# Changing an antibody Fv against ribosomal protein uS17

Target, small ribosomal subunit protein uS17 from Phytoplasma australiense: MKRNSRKTFVGKVVSDKMQKTITVVVDIYKKDPLYGKRVRQSKKFHVHDEEQVAKIGNLVNFMETRPLSKTKKFRLLKVLSHGKESEVRHSGETK

Starting Fv: VH: QVQLQQPGTDLVKPGASVKLSCKASGYTGTYITMHWVKQRPGQGLEWIGNIFPNYGHINQNEKFKNKATLTVDKSSSTAYMHLSSLTSEDSAVYYCAIENDDDHYWGQGTTLTVSS VL: DIVMTQSQKFMSTSVGDRVSVTCKASQNVRNYVAWYQQKPGQSPKALIYSASSRHSGVPDRFTGSGSGTDFTLTISDVQSEDLTEYFCEQNFRSTYTFGGGTKLEIK

Structure prediction before any mutation:
């Protein structure tokens, strides 16, 4: 394999309020060092969406890129699913 | 290695429903998509939809939104497609296919015959 | 909907030849195009992803090219087992579309 490929990720969009920037949450499973069980952890990513095609609730694929800003080192590859993106949660806007 | 197991054939009457299964083994990672594809005899491939088992998200071809319902049972690693109100137009081979980053694996297909 | 058009339903070729199967998208799909091979009575087999990347185990004689709207699958040194059907597919967004297929036949 000829790759020095940048890593790709899949996650759910939790914010699309900034110009050309989405916030994506990726669930990461880590082995608990004390008990050996896998534990779910979430990590947020600021992802560049040049064409502004992603919305809250979408499932997206994104990748590492050259830094676009201090906090934005990732860019959107494509929207994988819209899910229930048009629904606004009655009990809260974010988690 | 990814392997997809589908029943070889199914015969049903018009107006009935059927639930086609696709059992996956050997896949890894947090991003796996299961696709369903229709192929009528002597015709091309027609994408029905996909499901992301780890997220519960579904995409469907608009043509099939009232025909096909996609589900997954993660405990058995089995995807299902429920086809309703069957007609002769639904007689076809139905493939499942799993998508991982760089790989696409196809099942052998289930031949569905809708006949009175 | 993004339509994928394979304008030639049938193409004649001979073993040892070089043949190119074309596929045109109705709108820009960047490099989000895949190619599949299907032999009679069998399930499709993935050949190319991302317009030009070969899947593992696919012979070097299969080459994908193009971007945007015009895509080509080229088979160099055609083998007898290559005389079968080929489909392109776009996966640019959340929905997928196949081309109508191109059958390679012996001349």

Numbering is sequential along each chain. Binder residues carry VH or VL, and all others are the target's.

The site is a set of strands bearing V10, L59 and L77 through S81, with an adjoining loop. VH Y31, VH F52 and VH Y55 cover a hydrophobic patch of V10, L59 and L80. VH H57, VH N59, VL Y32, VL N91 and VL S94 make hydrogen bonds along the stretch from L77 to H82.

All structures and outcomes here are computed, not measured. Each trial is compared with the parent, the best design so far.

## Trial 1: VH Y55F and VH H57K

Q: Are VH Y55F and VH H57K expected to increase affinity for the target?

A: No; a large decrease is expected. In CDR-H2, VH Y55 lies against V10 and L59, while VH H57 touches L59, S81 and G83 and hydrogen-bonds to S81. The changes remove a hydroxyl and trade a compact ring for a flexible, charged chain. The variant has no reliable pose, so contacts cannot show which matters.

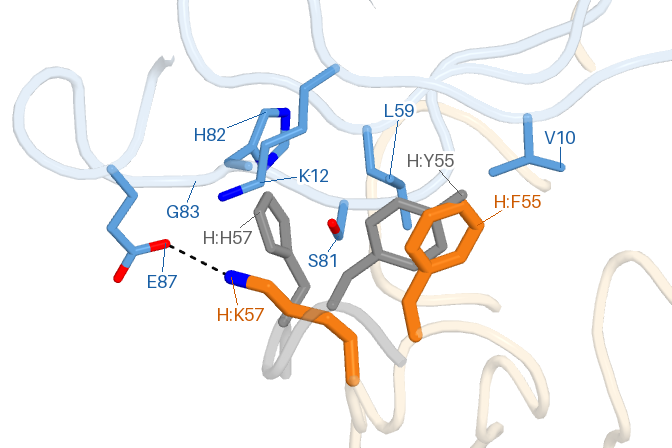
VH H57K and VH Y55F near V10, L59 and S81, with old side chains gray, new ones orange and target residues blue. The close-ups each come from a single predicted structure, whose polar contacts are dashed; the text goes by what most predictions agree on, which may be fewer bonds.

## Trial 2: VH Y55F and VH N59F

Q: Is the variant with VH Y55F and VH N59F a predicted improvement over the parent?

A: No, it is predicted to be a large step backward. VH N59, also in CDR-H2, hydrogen-bonds to S81 and the L80 backbone. A phenylalanine side chain can do neither and needs more room. That is a plausible cause, though no dependable pose emerges to support it.

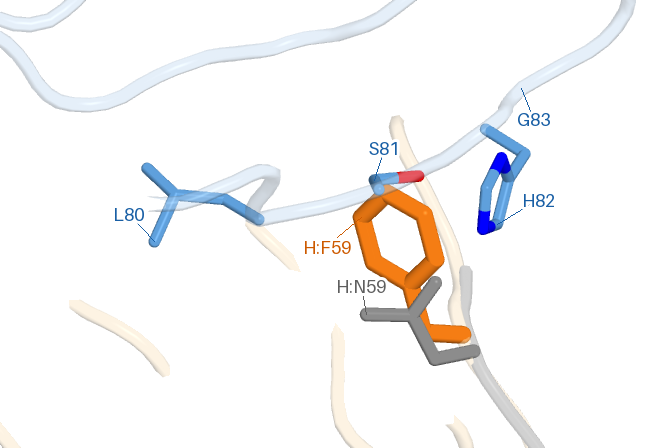
VH N59F, drawn in the parent's pose, beside L80, S81 and H82.

## Trial 3: VH Y31W and VL Y32V

Q: Should VH Y31W and VL Y32V go into affinity maturation?

A: No; they are predicted to undermine binding. In CDR-H1, VH W31 keeps the tyrosine's contact with V10 but loses L80. In CDR-L1, VL V32 still touches K78 but gives up the hydrogen bond to the L77 backbone. The pose shifts, and VL N91 loses its backbone hydrogen bond to K78. A new salt bridge from VL R30 to E51 apparently does not compensate.

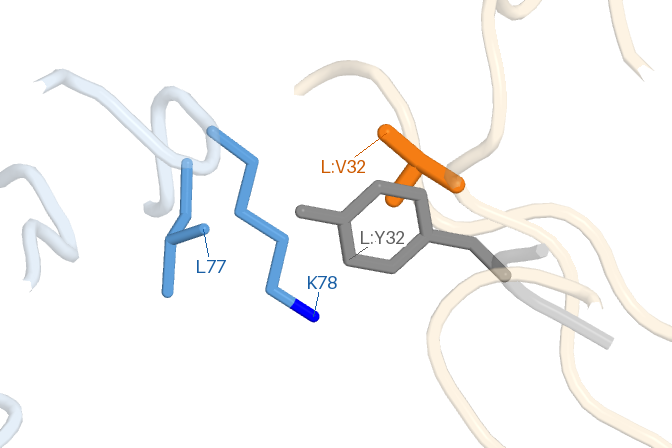
VL Y32V beside L77 and K78.

## Trial 4: VH Y55L and VL Y96Q

Q: Are VH Y55L and VL Y96Q expected to raise affinity?

A: No; a large drop is expected, and the complex cannot be placed with confidence. Leucine is hydrophobic but lacks the flat face that VH Y55 offers V10 and L59. VL Y96 in CDR-L3 only grazes K78, although its ring might support neighboring loops. Either change could be responsible.

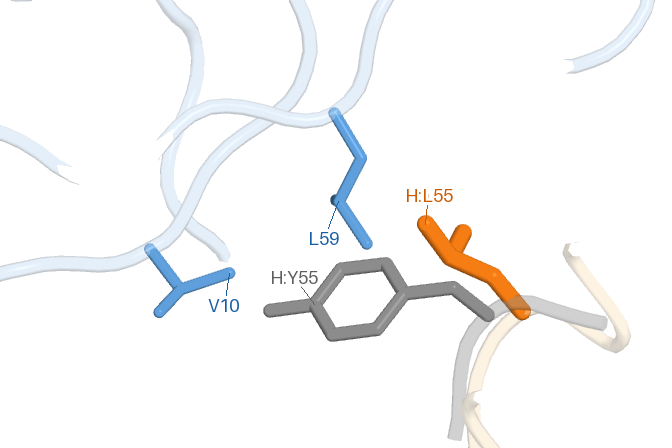
VH Y55L, drawn in the parent's pose, beside V10 and L59.

## Trial 5: VH Y55F and VL S94P

Q: Does the variant with VH Y55F and VL S94P improve on the parent's predicted binding?

A: Yes, it is a predicted improvement and becomes the parent. VH F55 keeps V10 and L59, so the hydroxyl seems dispensable. VL P94 gives up serine's hydrogen bond to H82 and only brushes L80, but proline may stiffen CDR-L3.

The pose shifts toward a target loop: VH G56 forms a backbone-to-backbone hydrogen bond with S86, VH I58 rests on S86, and VH V72 meets V88. Neither change is isolated, but this result suggests that VH Y55F was not the main problem in trials 1 and 2.

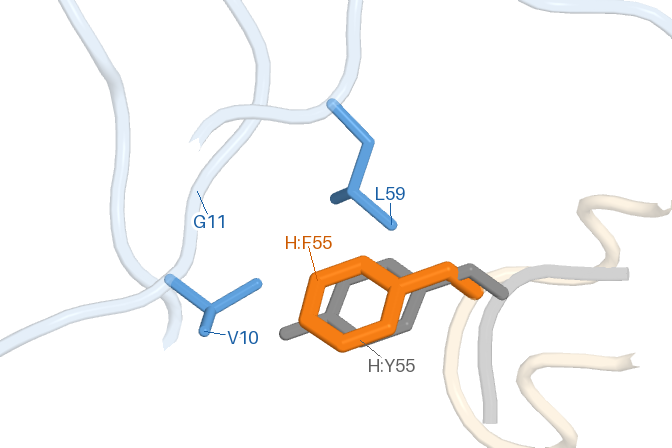
VH Y55F beside V10, G11 and L59.

## Trial 6: VH Y31F and VH F55P

Q: Do VH Y31F and VH F55P belong in affinity maturation?

A: No; they are predicted to weaken binding severely, and no credible pose remains. VH Y31 touches V10 in this parent, and phenylalanine preserves its ring. VH F55P is the likelier cause, since it removes the aromatic cover over V10 and L59 and constrains the CDR-H2 backbone.

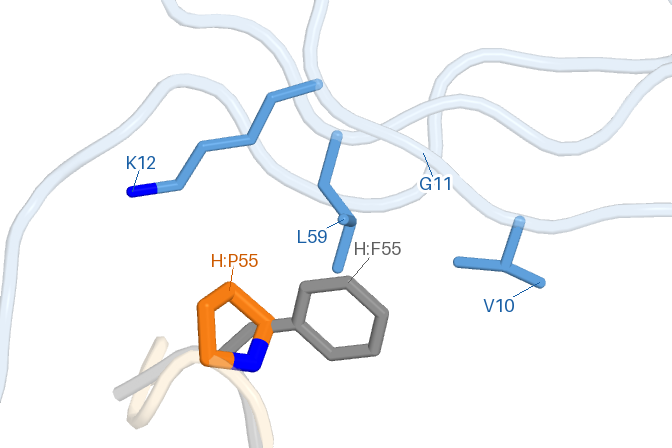
VH F55P, drawn in the parent's pose, near V10 and L59.

## Trial 7: VH F55M and VH G56E

Q: Is affinity expected to increase with VH F55M and VH G56E?

A: No; a large decrease is expected. Methionine offers V10 and L59 a flexible chain in place of a rigid ring. Glutamate adds bulk and charge where the VH G56 backbone pairs with S86. With the pose unresolved, both explanations remain tentative.

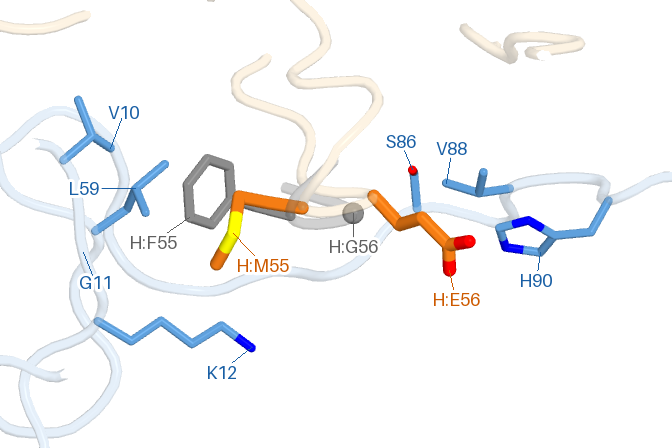
VH F55M and VH G56E, drawn in the parent's pose, near V10, L59, S86 and V88.

## Trial 8: VH F55D and VH G56M

Q: Is the variant with VH F55D and VH G56M predicted to bind better than the parent?

A: No, it is a large predicted setback, again without a trustworthy pose. Aspartate would put a charge against hydrophobic V10 and L59, where shedding water is costly. Methionine at VH 56 might crowd S86 or disfavor a loop shape that glycine allows.

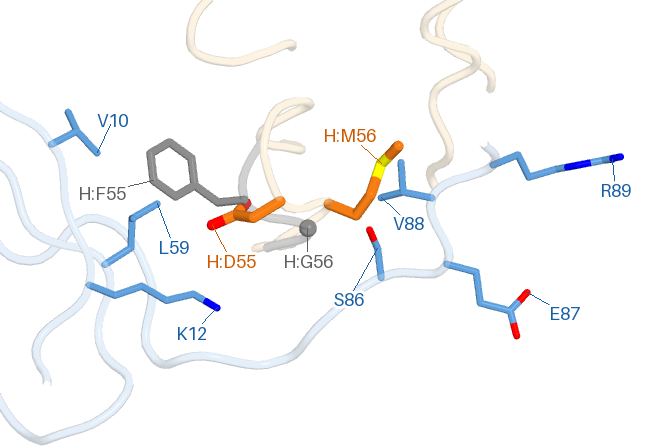
VH F55D and VH G56M, drawn in the parent's pose, near V10, L59, S86 and V88.

## Trial 9: VH G56D and VL S53T

Q: Should VH G56D and VL S53T enter affinity maturation?

A: No; they are predicted to undermine binding badly. VH G56 paired with S86, and VL S53 in CDR-L2 hydrogen-bonded to K2. Neither replacement holds a lasting target contact. The pose moves, parting VH I58 from S86 and VH V72 from V88, while VH N59 and VL P94 gain H82 and VL Y32 settles against L77. The aromatic ring at VH 55 is intact here, which strengthens the inference that VH 56 favors glycine.

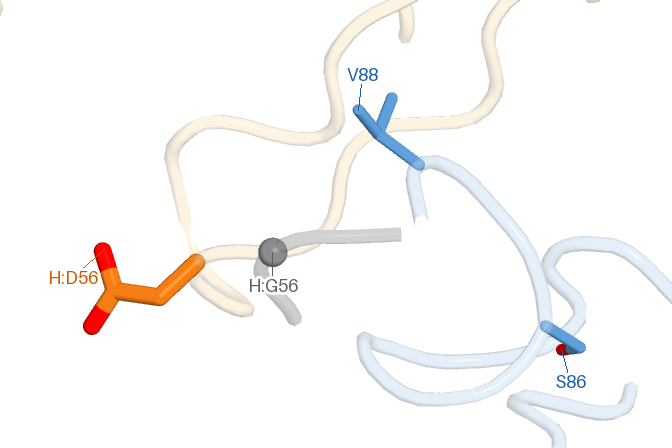
VH G56D near S86 and V88.

## Trial 10: VH I58S and VL P94F

Q: Are VH I58S and VL P94F expected to strengthen binding?

A: No; a decrease is expected. VL F94 spreads across V79, L80, S81 and H82, where proline hardly reached L80. However, VH S58 only skims S81, losing isoleucine's contact with S86 and its backbone hydrogen bond to K84. In the shifted pose, VH G56 releases S86, VH V72 releases V88, and VL R30 loses a hydrogen bond to the L77 backbone. These losses seem to outweigh the new contacts.

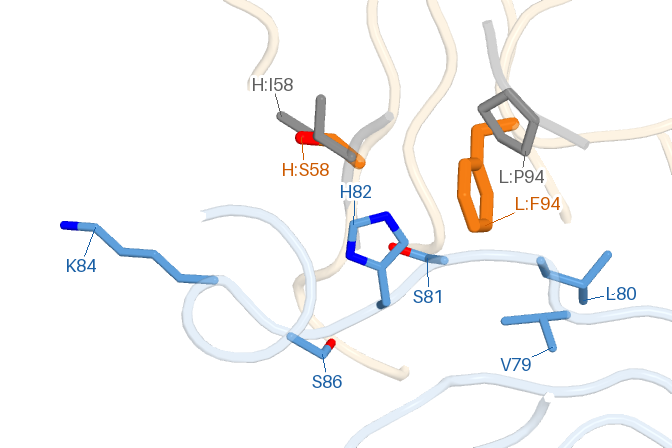
VL P94F and VH I58S near V79 through H82, K84 and S86.

## Trial 11: VH F55W and VL Y32F

Q: Is the variant with VH F55W and VL Y32F a predicted advance on the parent?

A: Yes, an improvement is predicted, and it becomes the parent. VH W55 keeps V10 and L59, and its larger ring may cover them more fully. VL F32 loses the hydrogen bond to the L77 backbone but lies against both L77 and K78. Valine also lost that bond in trial 3, so the ring may matter more than the hydroxyl. The gain belongs to the pair.

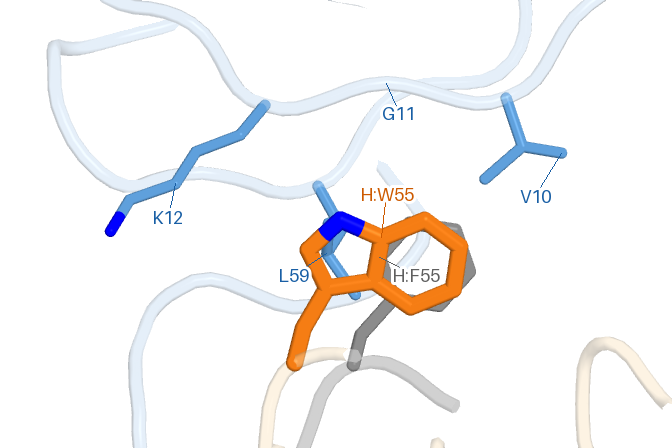
VH F55W beside V10, G11, K12 and L59.

## Trial 12: VH W55F and VH H57K

Q: Do VH W55F and VH H57K merit a place in affinity maturation?

A: No; they are predicted to weaken binding. VH F55 still meets V10 and L59, with a smaller ring. In a shifted pose, VH K57 hydrogen-bonds to the backbone of target G57 and forms a salt bridge with E85, but abandons histidine's contacts with L59, S81 and G83. Exposed salt bridges often contribute little, which may apply here.

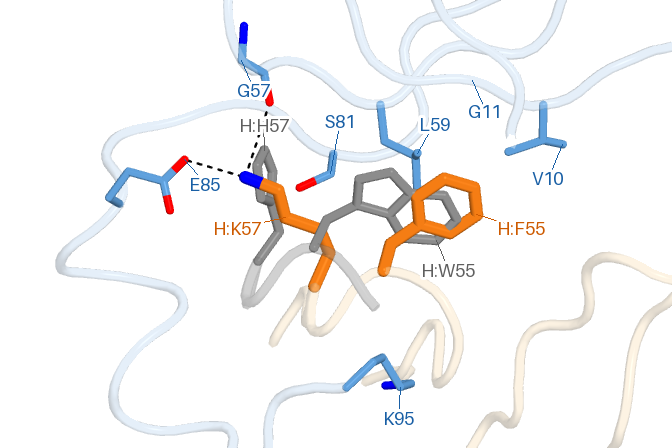
VH H57K and VH W55F near target V10, G57, L59, S81 and E85.

## Trial 13: VL N91D and VL P94T

Q: Are VL N91D and VL P94T expected to increase affinity?

A: No; essentially no change is expected, and the parent stays. VL D91 keeps the hydrogen bond to K78, which uses the binder's backbone and so can survive a side-chain swap. VL T94 reaches V79 through H82, well beyond proline's light touch on L80. As the pose shifts, VH F52 gains S81, but VL R30 and VL F32 lose L77. Gains and losses may cancel.

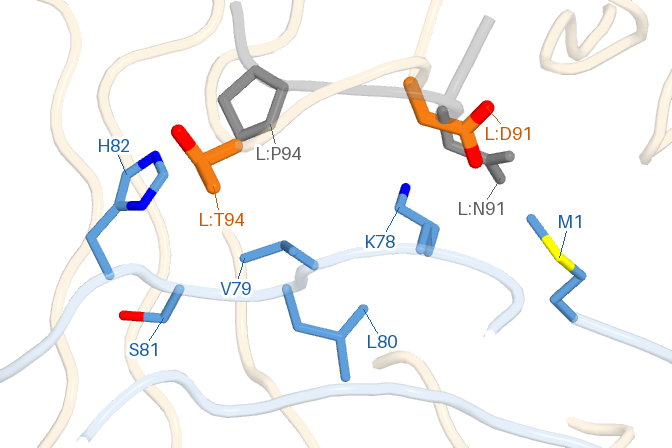
VL P94T and VL N91D beside K78 through H82.

## Trial 14: VH F52Y and VH H57K

Q: Does the variant with VH F52Y and VH H57K surpass the parent in predicted binding?

A: No, it is a predicted step backward. VH Y52 preserves phenylalanine's contacts with L59 and L80. VH K57 touches S81 but loses the hydrogen bond to it, along with L59 and G83. That points to the lysine, though a hydroxyl near the leucines could also carry a cost.

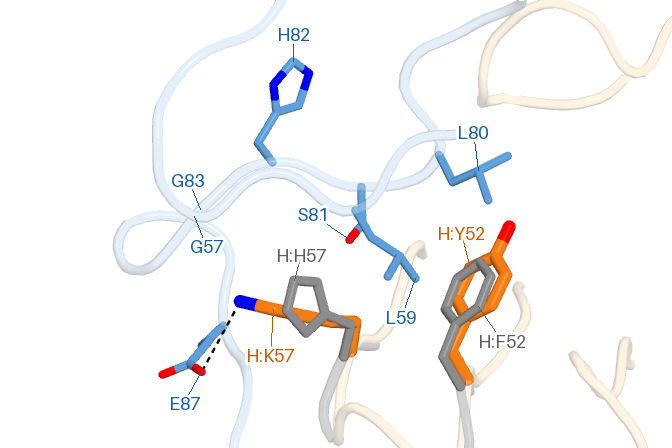
VH H57K and VH F52Y near L59, L80, S81 and G83.

## Trial 15: VH Y31D and VH H57K

Q: Should VH Y31D and VH H57K be taken into affinity maturation?

A: No; they are predicted to undermine binding. VH Y31 has no persistent target contact in this parent, whereas VH D31 brings a charge against V10. VH K57 touches L59 and hydrogen-bonds to the backbone of target G57, but loses S81 and G83. The pose shifts, with VH W55 gaining G11 and D27 and VH I32 losing V10. The missing hydrogen bond to S81 is again a plausible cause.

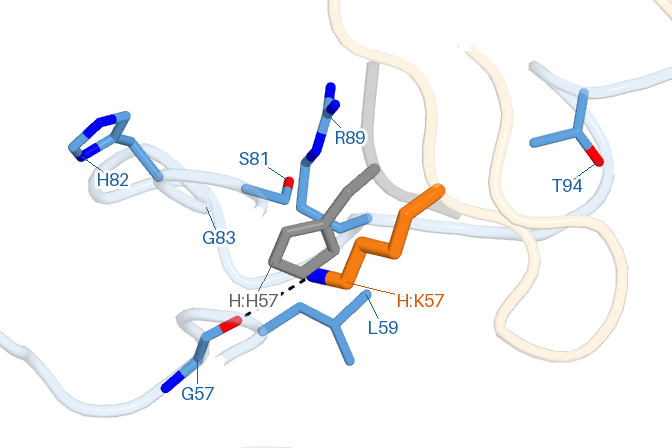
VH H57K near target G57, L59, S81 and G83.

## What this target wants from a binder

Best design, from trial 11: VH: QVQLQQPGTDLVKPGASVKLSCKASGYTGTYITMHWVKQRPGQGLEWIGNIFPNWGHINQNEKFKNKATLTVDKSSSTAYMHLSSLTSEDSAVYYCAIENDDDHYWGQGTTLTVSS VL: DIVMTQSQKFMSTSVGDRVSVTCKASQNVRNFVAWYQQKPGQSPKALIYSASSRHSGVPDRFTGSGSGTDFTLTISDVQSEDLTEYFCEQNFRPTYTFGGGTKLEIK

It carries VH Y55W, VL Y32F and VL S94P. Its predicted binding is far better than the starting Fv's, and its modelled interface is moderately confident.

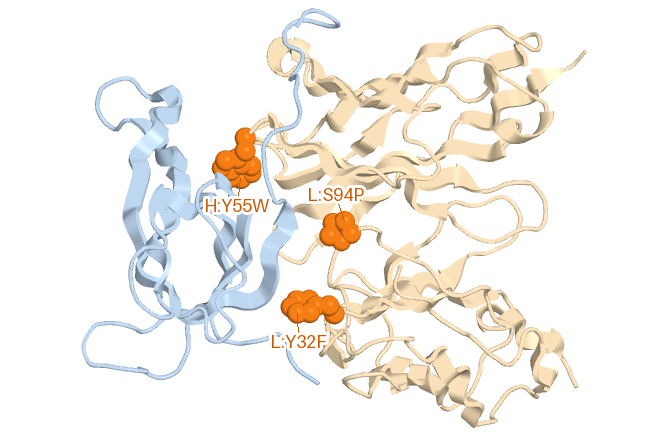
The final complex, with the target pale blue, the binder pale orange and side chains that differ from the start as orange spheres.

The predictions favor hydrophobic cover over V10, L59 and L80, supplied by VH I32, VH F52 and VH W55. Every variant without an aromatic ring at VH 55 fares far worse, although each carries a second change.

Along L77 through S81, they favor rings combined with hydrogen bonds. VL F32 lies against L77 and K78, and VL F92 against K78. VL R30 bonds to the L77 backbone, VL N91 to K78, VH N59 to the L80 backbone and VH H57 to S81. Toward the target's loop, they favor keeping glycine at VH 56 and isoleucine at VH 58, which finally rests on E85. Proline at VL 94 is retained, though threonine paired with VL N91D does about as well.

The predictions argue against lysine at VH 57, which loses ground with every partner tried, against phenylalanine at VH 59, and against new contacts that come at the expense of the established ones.